# Side-chain preferences at a minibinder interface with a Colwellia Rap1a domain protein

## The target and its site

The target is a Rap1a immunity protein domain-containing protein from an unclassified Colwellia, and the sequence used may be a single domain of it.

Target sequence: MKILIFLALLSTPFFSQAEAGGNELLERCQLAVDIFDGKELKEGSDWKAHSCVAYITGLTTMNSLYSSDEFKKKDNKYFCRPQGVTNSQAVRVVLKHLKNNPKDLHESRTFLAVLALREAFSCKV

Starting minibinder, 94 residues: MSEEDKEKLEIIKKILEVIEEKTKVKLSEEYKKEQSEKALKNLSLKQLKFFLKYAKTPLGDIVISLFIFLLEVPEFIDEPFEPIEKYFKKKEKQ

Predicted structure:
């Protein structure tokens, strides 16, 4: 983690809230789930839904790459996705966690998304 | 601006155009500017060429998603990039 990002989170709480990923991730992933549920979005909002889906899909892709032969690692680094979990299901899991934990929305989007997915798809000991 | 930076920006512009083509979603100019600045700062010319190459293939949706994710979480860029390249090269042959 870059030192500048860490210092910004510590020194400017209003800027940290404005730049906190959790609130933005919640907004965008709500829009994505609205599309999954067949709802119409406000004009000009579909890129926000796309942003959520792309972010979560990228996270799950990177998590799967850690398990691949190409990375020469034996352990999943963040969470252990069961066979058959789709990317849309992963988005729903993250959205539910954000909605259930408003006290944490000031945290980074990566921390919150990993926490949600790890809690839902834990790696067995 | 260096010649390398000019080449990077041209490739980044093409990647964003492929994203709009594949998703059928028009990205706002503000969002494109933000992503371009992040990509210029955090990705090498070699990495950008990789993303553009695979964005144009049937693996494009996954590659585009990884591109967007890595720009939002730059600490993951420190991971070795060679295994990522090998992974997608292997998937392309399948």
């Amino acid at each position: 983690m870059k030192i500048l990002i860490f210092l910004a989170l510590l020194s400017t709480p209003f800027f940290s809230q404005a730049e906190a990923g959790g609130n933005e991730l919640l907004e965008r992933c709500q829009l994505a789930v609205d599309i999954f549920d067949g709802k119409e979005l406000k004009e000009g909002s579909d890129w926000k839904a796309h942003s959520c889906v792309a972010y979560i899909t990228g996270l799950t892709t990177m998590n799967s790459l850690y398990s691949s032969d190409e990375f020469k690692k034996k352990d999943n680094k963040y969470f252990c996705r069961p066979q058959g979990v789709t990317n849309s299901q992963a988005v729903r899991v993250v959205l539910k966690h954000l909605k259930n934990n408003p006290k944490d929305l000031h945290e980074s989007r990566t921390f919150l998304a990993v926490l949600a997915l790890r809690e839902a798809f834990s790696c067995k000991v | 601006m260096s010649e390398e930076d000019k080449e990077k920006l041209e490739i980044i512009k093409k990647i964003l155009e492929v994203i709009e083509e594949k998703t059928k979603v028009k990205l706002s100019e503000e969002y494109k500017k933000e992503q371009s600045e992040k990509a210029l700062k955090n990705l090498s010319l070699k990495q950008l060429k990789f993303f553009l190459k695979y964005a144009k293939t049937p693996l494009g949706d996954i590659v585009i998603s990884l591109f967007i994710f890595l720009l939002e979480v730059p600490e993951f860029i420190d991971e070795p990039f060679e295994p990522i390249e090998k992974y997608f090269k292997k998937k392309e042959k399948q």

The site is mostly helical. It runs from target Asp46, Trp47 and His50 across a largely uncharged stretch between Ala54 and Tyr66 to a loop bearing Glu70, Phe71 and Lys73, with Arg109 alongside. Binder helix 4 lies on the central stretch, helix 5 reaches the loop, and the region around helices 1 and 2 meets the Trp47 end.

All structures and binding effects described here are computed predictions, and none has been measured in the laboratory. Each step applies its changes to the parent, meaning the best design so far, and is compared with it.

## Helix 5 and the middle of helix 4

Glu75Tyr/Tyr87Arg in the binder, compared with the parent, produces much looser predicted binding. Both positions are in helix 5. Binder Glu75 has no consistent target partner, whereas Tyr87 rests against target Leu65, Ser68 and Glu70. The variant cannot be placed reliably on the target. Loss of the aromatic packing is a plausible cause, but the effects of the two changes cannot be separated.

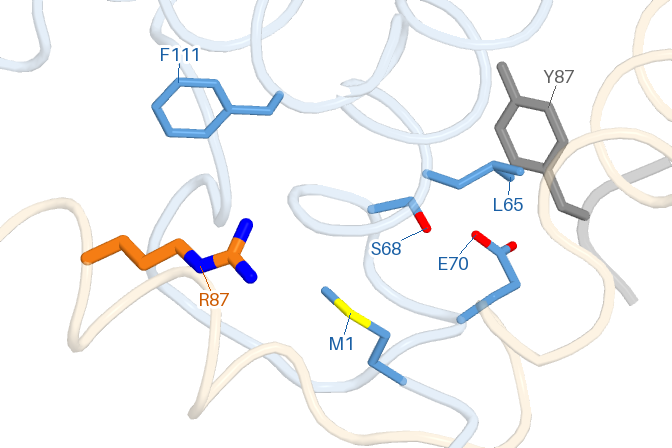
Binder Tyr87Arg near target Leu65, Ser68 and Glu70, with the variant laid onto the parent's pose, the old side chain in gray, the new one in orange and target residues in blue. Each close-up shows one of several predicted models, with close polar atoms joined by dashes; only those that persist from model to model count as bonds in the text.

If Ser65Asn is engineered into helix 4, the target is predicted to find the binder a looser partner. Serine and asparagine both lie against target Ala54 and Thr57. The larger amide gains no new partner and may fit less comfortably so close to the target helix.

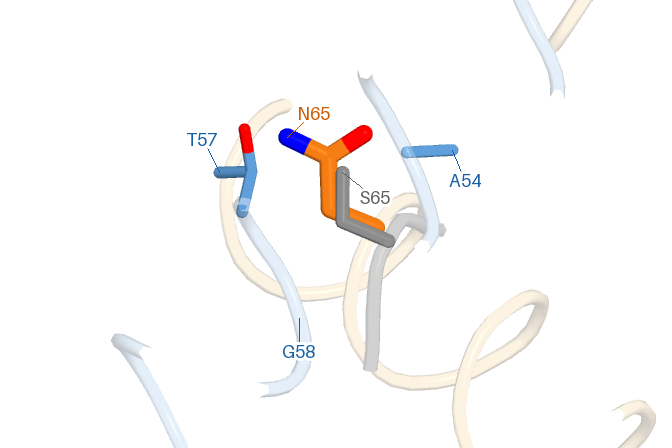
Binder Ser65Asn beside target Ala54, Thr57 and Gly58.

Pro83Gly is computed to be affinity-enhancing. The helix 5 proline sits against target Glu70 and Phe71, which glycine only grazes. Packing shifts elsewhere: binder Pro80 gains target Met62 and Phe71, and binder Leu66 gains Thr61, while binder Ile62, Glu79 and Ile84 lose their packing with Thr61, Tyr66 and Phe71, respectively. Removing a rigid proline may let the helix settle more favorably. This variant becomes the parent.

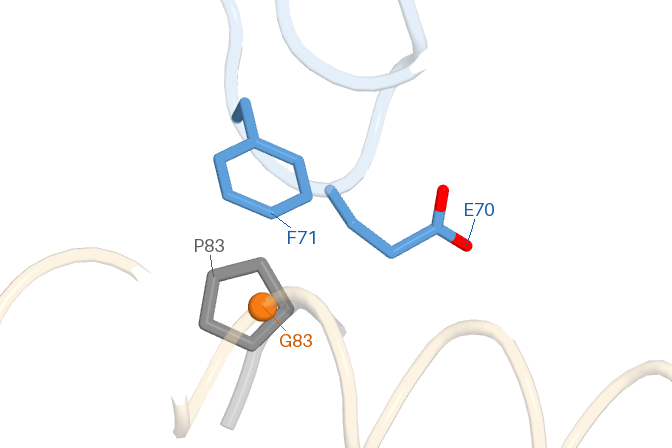
Binder Pro83Gly beside target Glu70 and Phe71.

Next to the parent, the Ser65Arg variant is predicted to bind the target far worse. Arginine meets the same target residues as serine, Ala54 and Thr57, so the contacts alone do not explain the drop. Taken with the asparagine result, it suggests limited room, with a possible further cost for bringing a charge onto an uncharged surface.

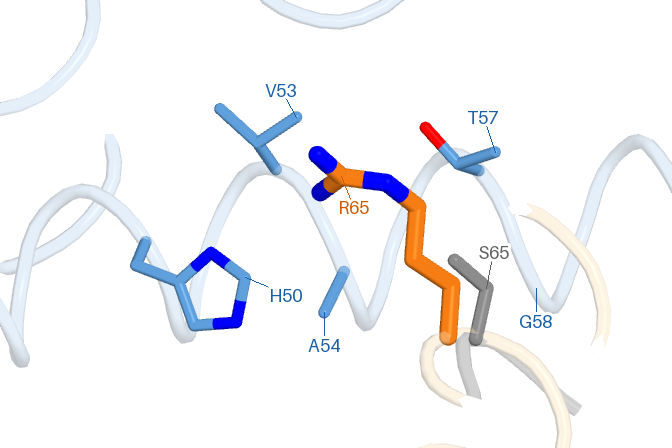
Binder Ser65Arg with target His50, Val53, Ala54, Thr57 and Gly58.

The Phe69Leu change is expected to leave the binder much less able to bind the target. From helix 4, phenylalanine covers target Tyr55, Gly58, Leu59 and Met62, and with leucine no dependable binding arrangement emerges. Because Gly58 has no side chain, it probably leaves a hollow that a broad ring fills better than leucine does.

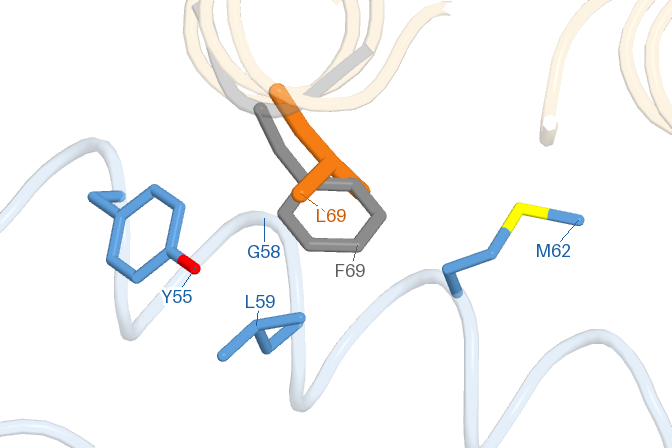
Binder Phe69Leu facing target Tyr55, Gly58, Leu59 and Met62.

Glu79Asp is predicted to render the binder less potent than the parent at binding the target. Either acid at this helix 5 position forms a salt bridge with target Lys73. In the variant, however, binder Pro80 loses target Phe71, and binder Lys38 comes close to the similarly charged target Arg109. Keeping the bridge with a shorter side chain may pull the binder out of position.

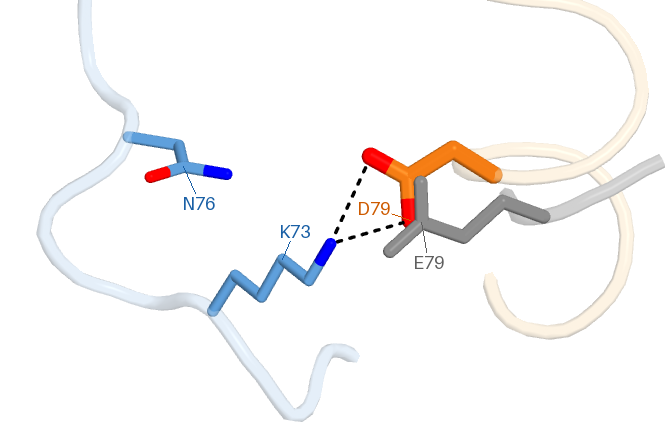
Binder Glu79Asp near target Lys73 and Asn76.

## Helix 4 and the loop after helix 1

Ser28Tyr/Glu72Met produces much looser modelled binding than the parent. In the binder loop, Tyr28 keeps serine's contact with target Trp47 and also reaches Gly44, hydrogen bonding to its backbone. In helix 4, Met72 still lies against target Tyr55 and Arg109 but lacks glutamate's salt bridge to Arg109. The lost charge pair may outweigh the added loop contacts, although neither change is tested alone.

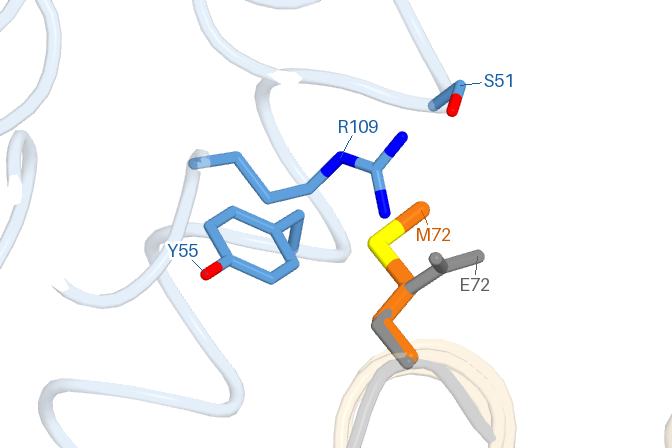
Binder Glu72Met with target Ser51, Tyr55 and Arg109.

With Lys26Ile/Phe69Val built in, the target is expected to find the binder a far looser partner. Binder Lys26 only skims target Asp46 and Trp47 from the loop, while Phe69 occupies the patch around target Gly58. The variant has no trustworthy placement. Valine's small size is the likelier cause, in keeping with the leucine result, but the loop change may contribute.

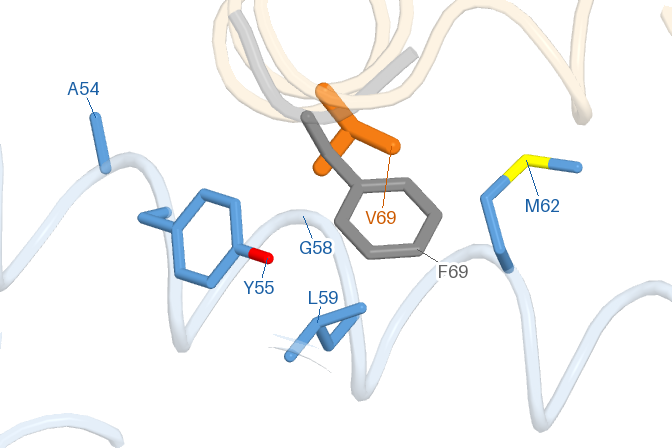
Binder Phe69Val facing target Ala54, Tyr55, Gly58, Leu59 and Met62.

The prediction for Val25His/Phe76Met is strongly affinity-reducing. Binder Val25 nestles against target Asp46, Trp47 and His50. Histidine in this loop position adds a hydrogen bond to Asp46 but gives up Trp47. In helix 5, methionine retains phenylalanine's contact with target Tyr66. Either the lost tryptophan contact or the removal of the ring beside Tyr66 could be responsible.

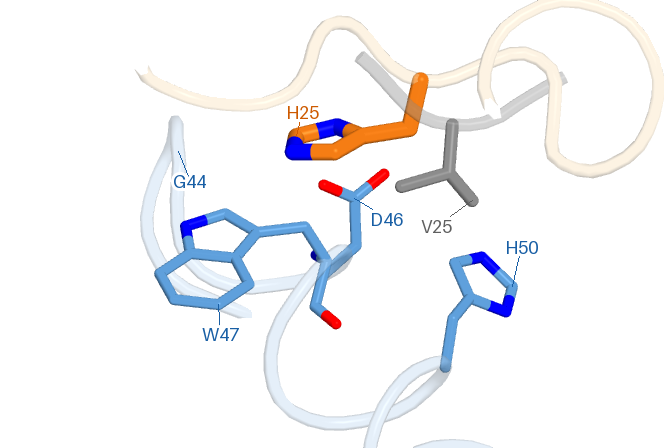
Binder Val25His near target Gly44, Asp46, Trp47 and His50.

Beside the parent, the Phe69Ile variant is computed to bind far worse. Where phenylalanine spans target Tyr55, Gly58, Leu59 and Met62, isoleucine leaves the binder without a well-defined bound position. Leucine and isoleucine have now each been tried alone, so hydrophobicity appears insufficient here without the ring's size and flat shape.

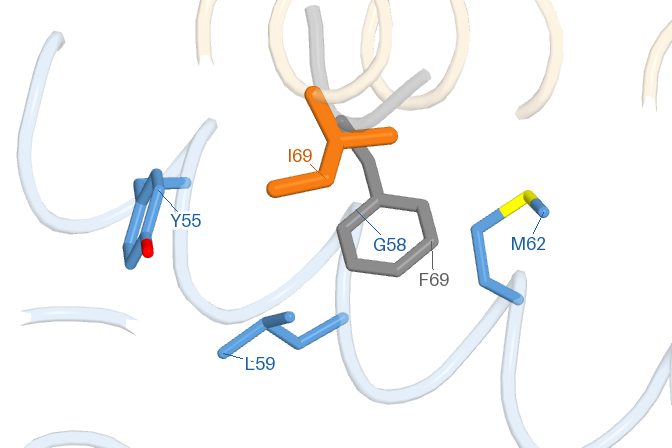
Binder Phe69Ile facing target Tyr55, Gly58, Leu59 and Met62.

Leu66Met is predicted to leave the binder much less able to bind the target. This helix 4 leucine touches both target Thr61 and Met62, and methionine keeps only Thr61. Although the change is chemically conservative, a branched side chain may fill this space better than a slender, flexible one.

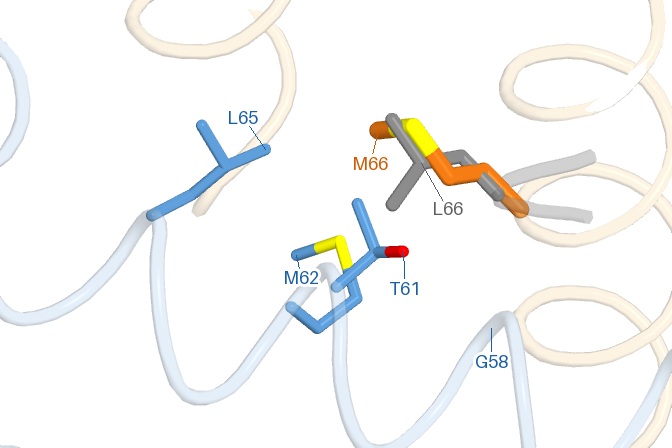
Binder Leu66Met with target Gly58, Thr61, Met62 and Leu65.

Leu66Arg/Lys90Gln is expected to render the binder far less potent at binding the target. In the parent, Leu66 contacts target Thr61 and Met62, and Lys90 of helix 5 pairs with target Glu70. No reliable complex is obtained for the variant. It both introduces a charge at a nonpolar contact and removes one from a salt bridge, and either could be costly.

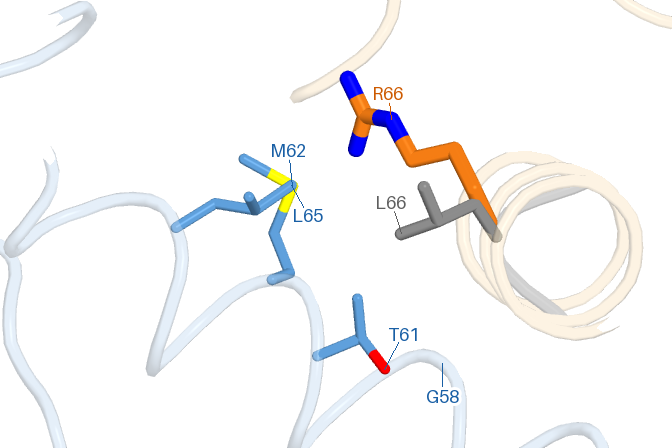
Binder Leu66Arg, laid onto the parent's pose, near target Gly58, Thr61, Met62 and Leu65.

## Helix 1 and the end of helix 4

Thr23Gly, compared with the parent, produces tighter predicted binding. Threonine at the end of helix 1 leans on target His50, and glycine keeps little of that contact. Elsewhere, binder Tyr31 gains packing with target Arg28, and binder Ile68 with target Tyr55. Glycine often suits the turn out of a helix and may let neighboring segments approach the target more closely. The change is carried forward with Pro83Gly.

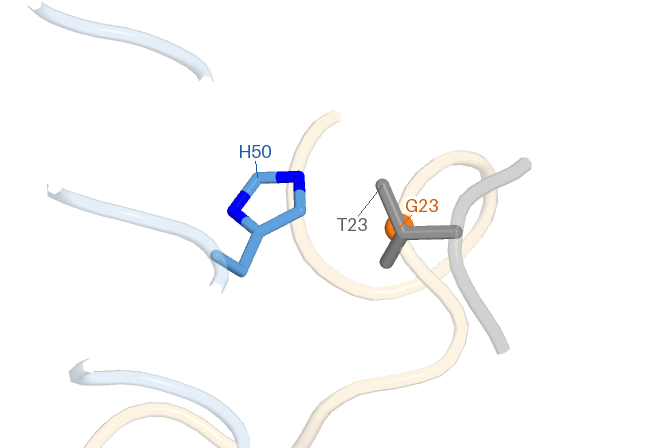
Binder Thr23Gly beside target His50.

If Ile19Val/Glu72Lys is introduced, the target is predicted to find the binder a much looser partner. Ile19 in helix 1 has only glancing contact with target His50, whereas Glu72 lies against target Tyr55 and forms the salt bridge with Arg109. The variant's position on the target is uncertain. Repulsion between lysine and Arg109 is a reasonable explanation, though this step does not isolate it.

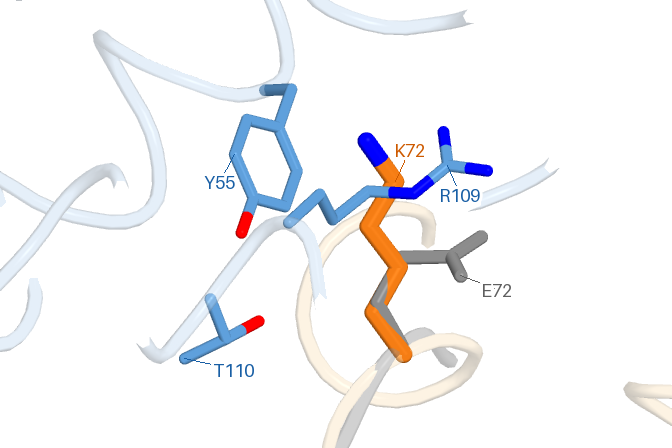
Binder Glu72Lys, laid onto the parent's pose, near target Tyr55, Arg109 and Thr110.

## The target-facing sides of helices 4 and 5

Gly83Phe is modelled as affinity-reducing. Glycine hardly reaches target Glu70 and Phe71, while phenylalanine packs against Tyr66 and Phe71, and binder Lys86 also gains Phe71. In exchange, binder Glu79 loses its hydrogen bond to target Tyr66, and binder Pro80 and Tyr87 lose Phe71 and Glu70, respectively. The added ring seems to displace more useful contacts along helix 5.

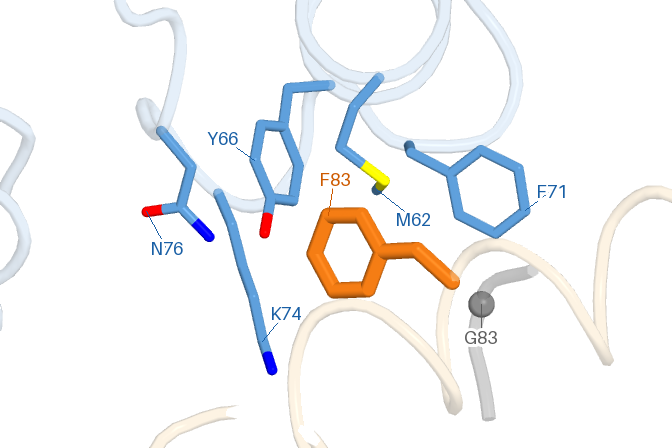
Binder Gly83Phe near target Met62, Tyr66 and Phe71, with the parent laid onto the variant's pose.

Next to the parent, the Glu72Trp variant is predicted to bind far worse. Glutamate's contacts with target Tyr55 and Arg109 give way to a complex that cannot be modelled with confidence. Tryptophan can in principle stack on either residue, but it is bulky and uncharged. Every variant lacking this acid fares much worse, which points to the salt bridge as important.

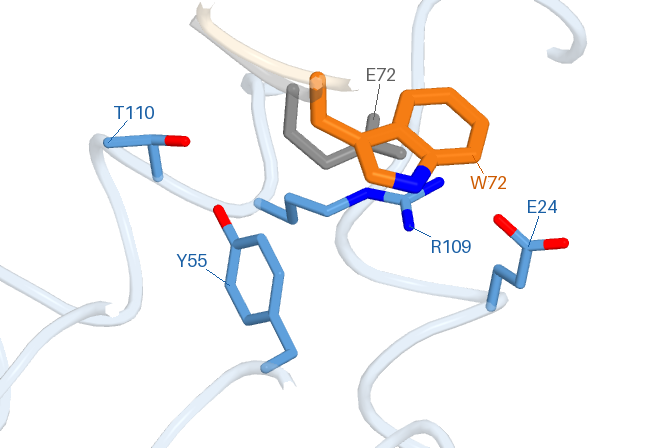
Binder Glu72Trp with target Glu24, Tyr55, Arg109 and Thr110.

Ser65Tyr is expected to leave the binder much less able to bind the target. Tyrosine keeps serine's partners, target Ala54 and Thr57, but binder Tyr31 and Ile68 lose target Arg28 and Tyr55, respectively. The hydrogen bond from binder Glu79 to target Tyr66 also disappears, and binder Lys86 approaches the like charge of target Lys72. Such scattered effects suggest that bulk at position 65 shifts the whole binder.

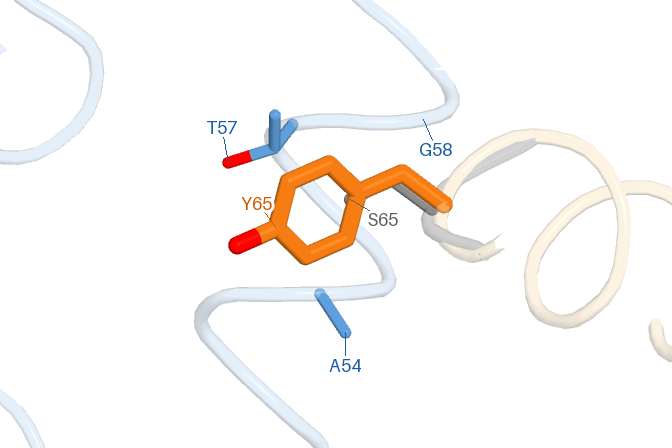
Binder Ser65Tyr beside target Ala54, Thr57 and Gly58.

Lys13Glu/Pro80His is predicted to render the binder more potent than the parent at binding the target. Position 13 in helix 1 makes no consistent target contact with either side chain. In helix 5, His80 keeps proline's contacts with target Met62 and Phe71 and adds packing and a hydrogen bond with Tyr66, while binder Glu79 loses its own bond to that tyrosine. Binder Ile84 moves from target Met62 to Phe71, binder Tyr87 gains Ser68, and binder Lys90 gains a salt bridge with Asp69. The contacts suggest histidine as the main contributor, but an indirect effect of Glu13 cannot be excluded. Both changes are kept.

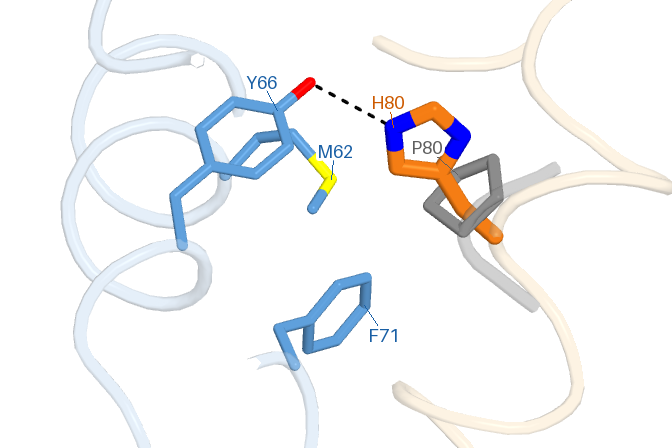
Binder Pro80His with target Met62, Tyr66 and Phe71.

## The whole interface

The best design carries Lys13Glu/Thr23Gly/Pro80His/Pro83Gly. It is predicted to bind far better than the starting design, and its interface is modelled with confidence.

Final sequence: MSEEDKEKLEIIEKILEVIEEKGKVKLSEEYKKEQSEKALKNLSLKQLKFFLKYAKTPLGDIVISLFIFLLEVPEFIDEHFEGIEKYFKKKEKQ

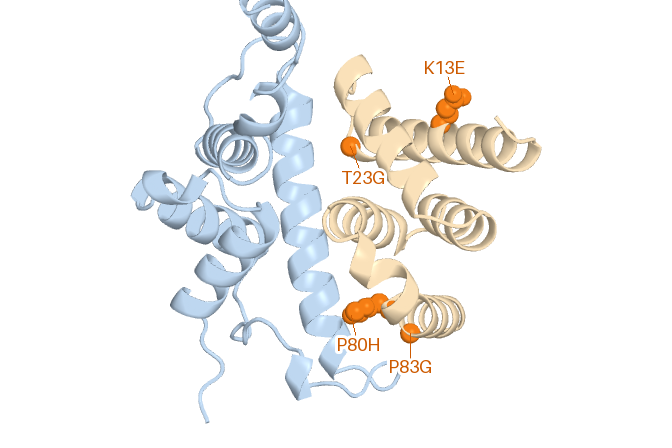
The final complex, with the target in pale blue, the binder in pale orange and side chains that differ from the start as orange spheres.

The predictions favor a closely fitted helix 4 at the center of the site. The binder does best with aromatic Phe69 over target Gly58 and its neighbors, branched Leu66 against Thr61 and Met62, small Ser65 opposite Ala54 and Thr57, and acidic Glu72 paired with Arg109. They disfavor smaller aliphatic residues at binder position 69, methionine and probably arginine at 66, larger side chains at 65, and loss of the negative charge at 72.

The predicted gains come from changes outside that helix. Glycine is favored over threonine at binder position 23, and over proline or phenylalanine at 83, apparently because it lets other residues pack better. On the less direct evidence of paired changes, the predictions also favor binder His80 among target Met62, Tyr66 and Phe71, nonpolar Val25 against Trp47, aromatic Tyr87 against Leu65, and positive Lys90 near Asp69 and Glu70. Overall, they favor side chains that preserve the fit of the surrounding interface over those that add a local contact at its expense.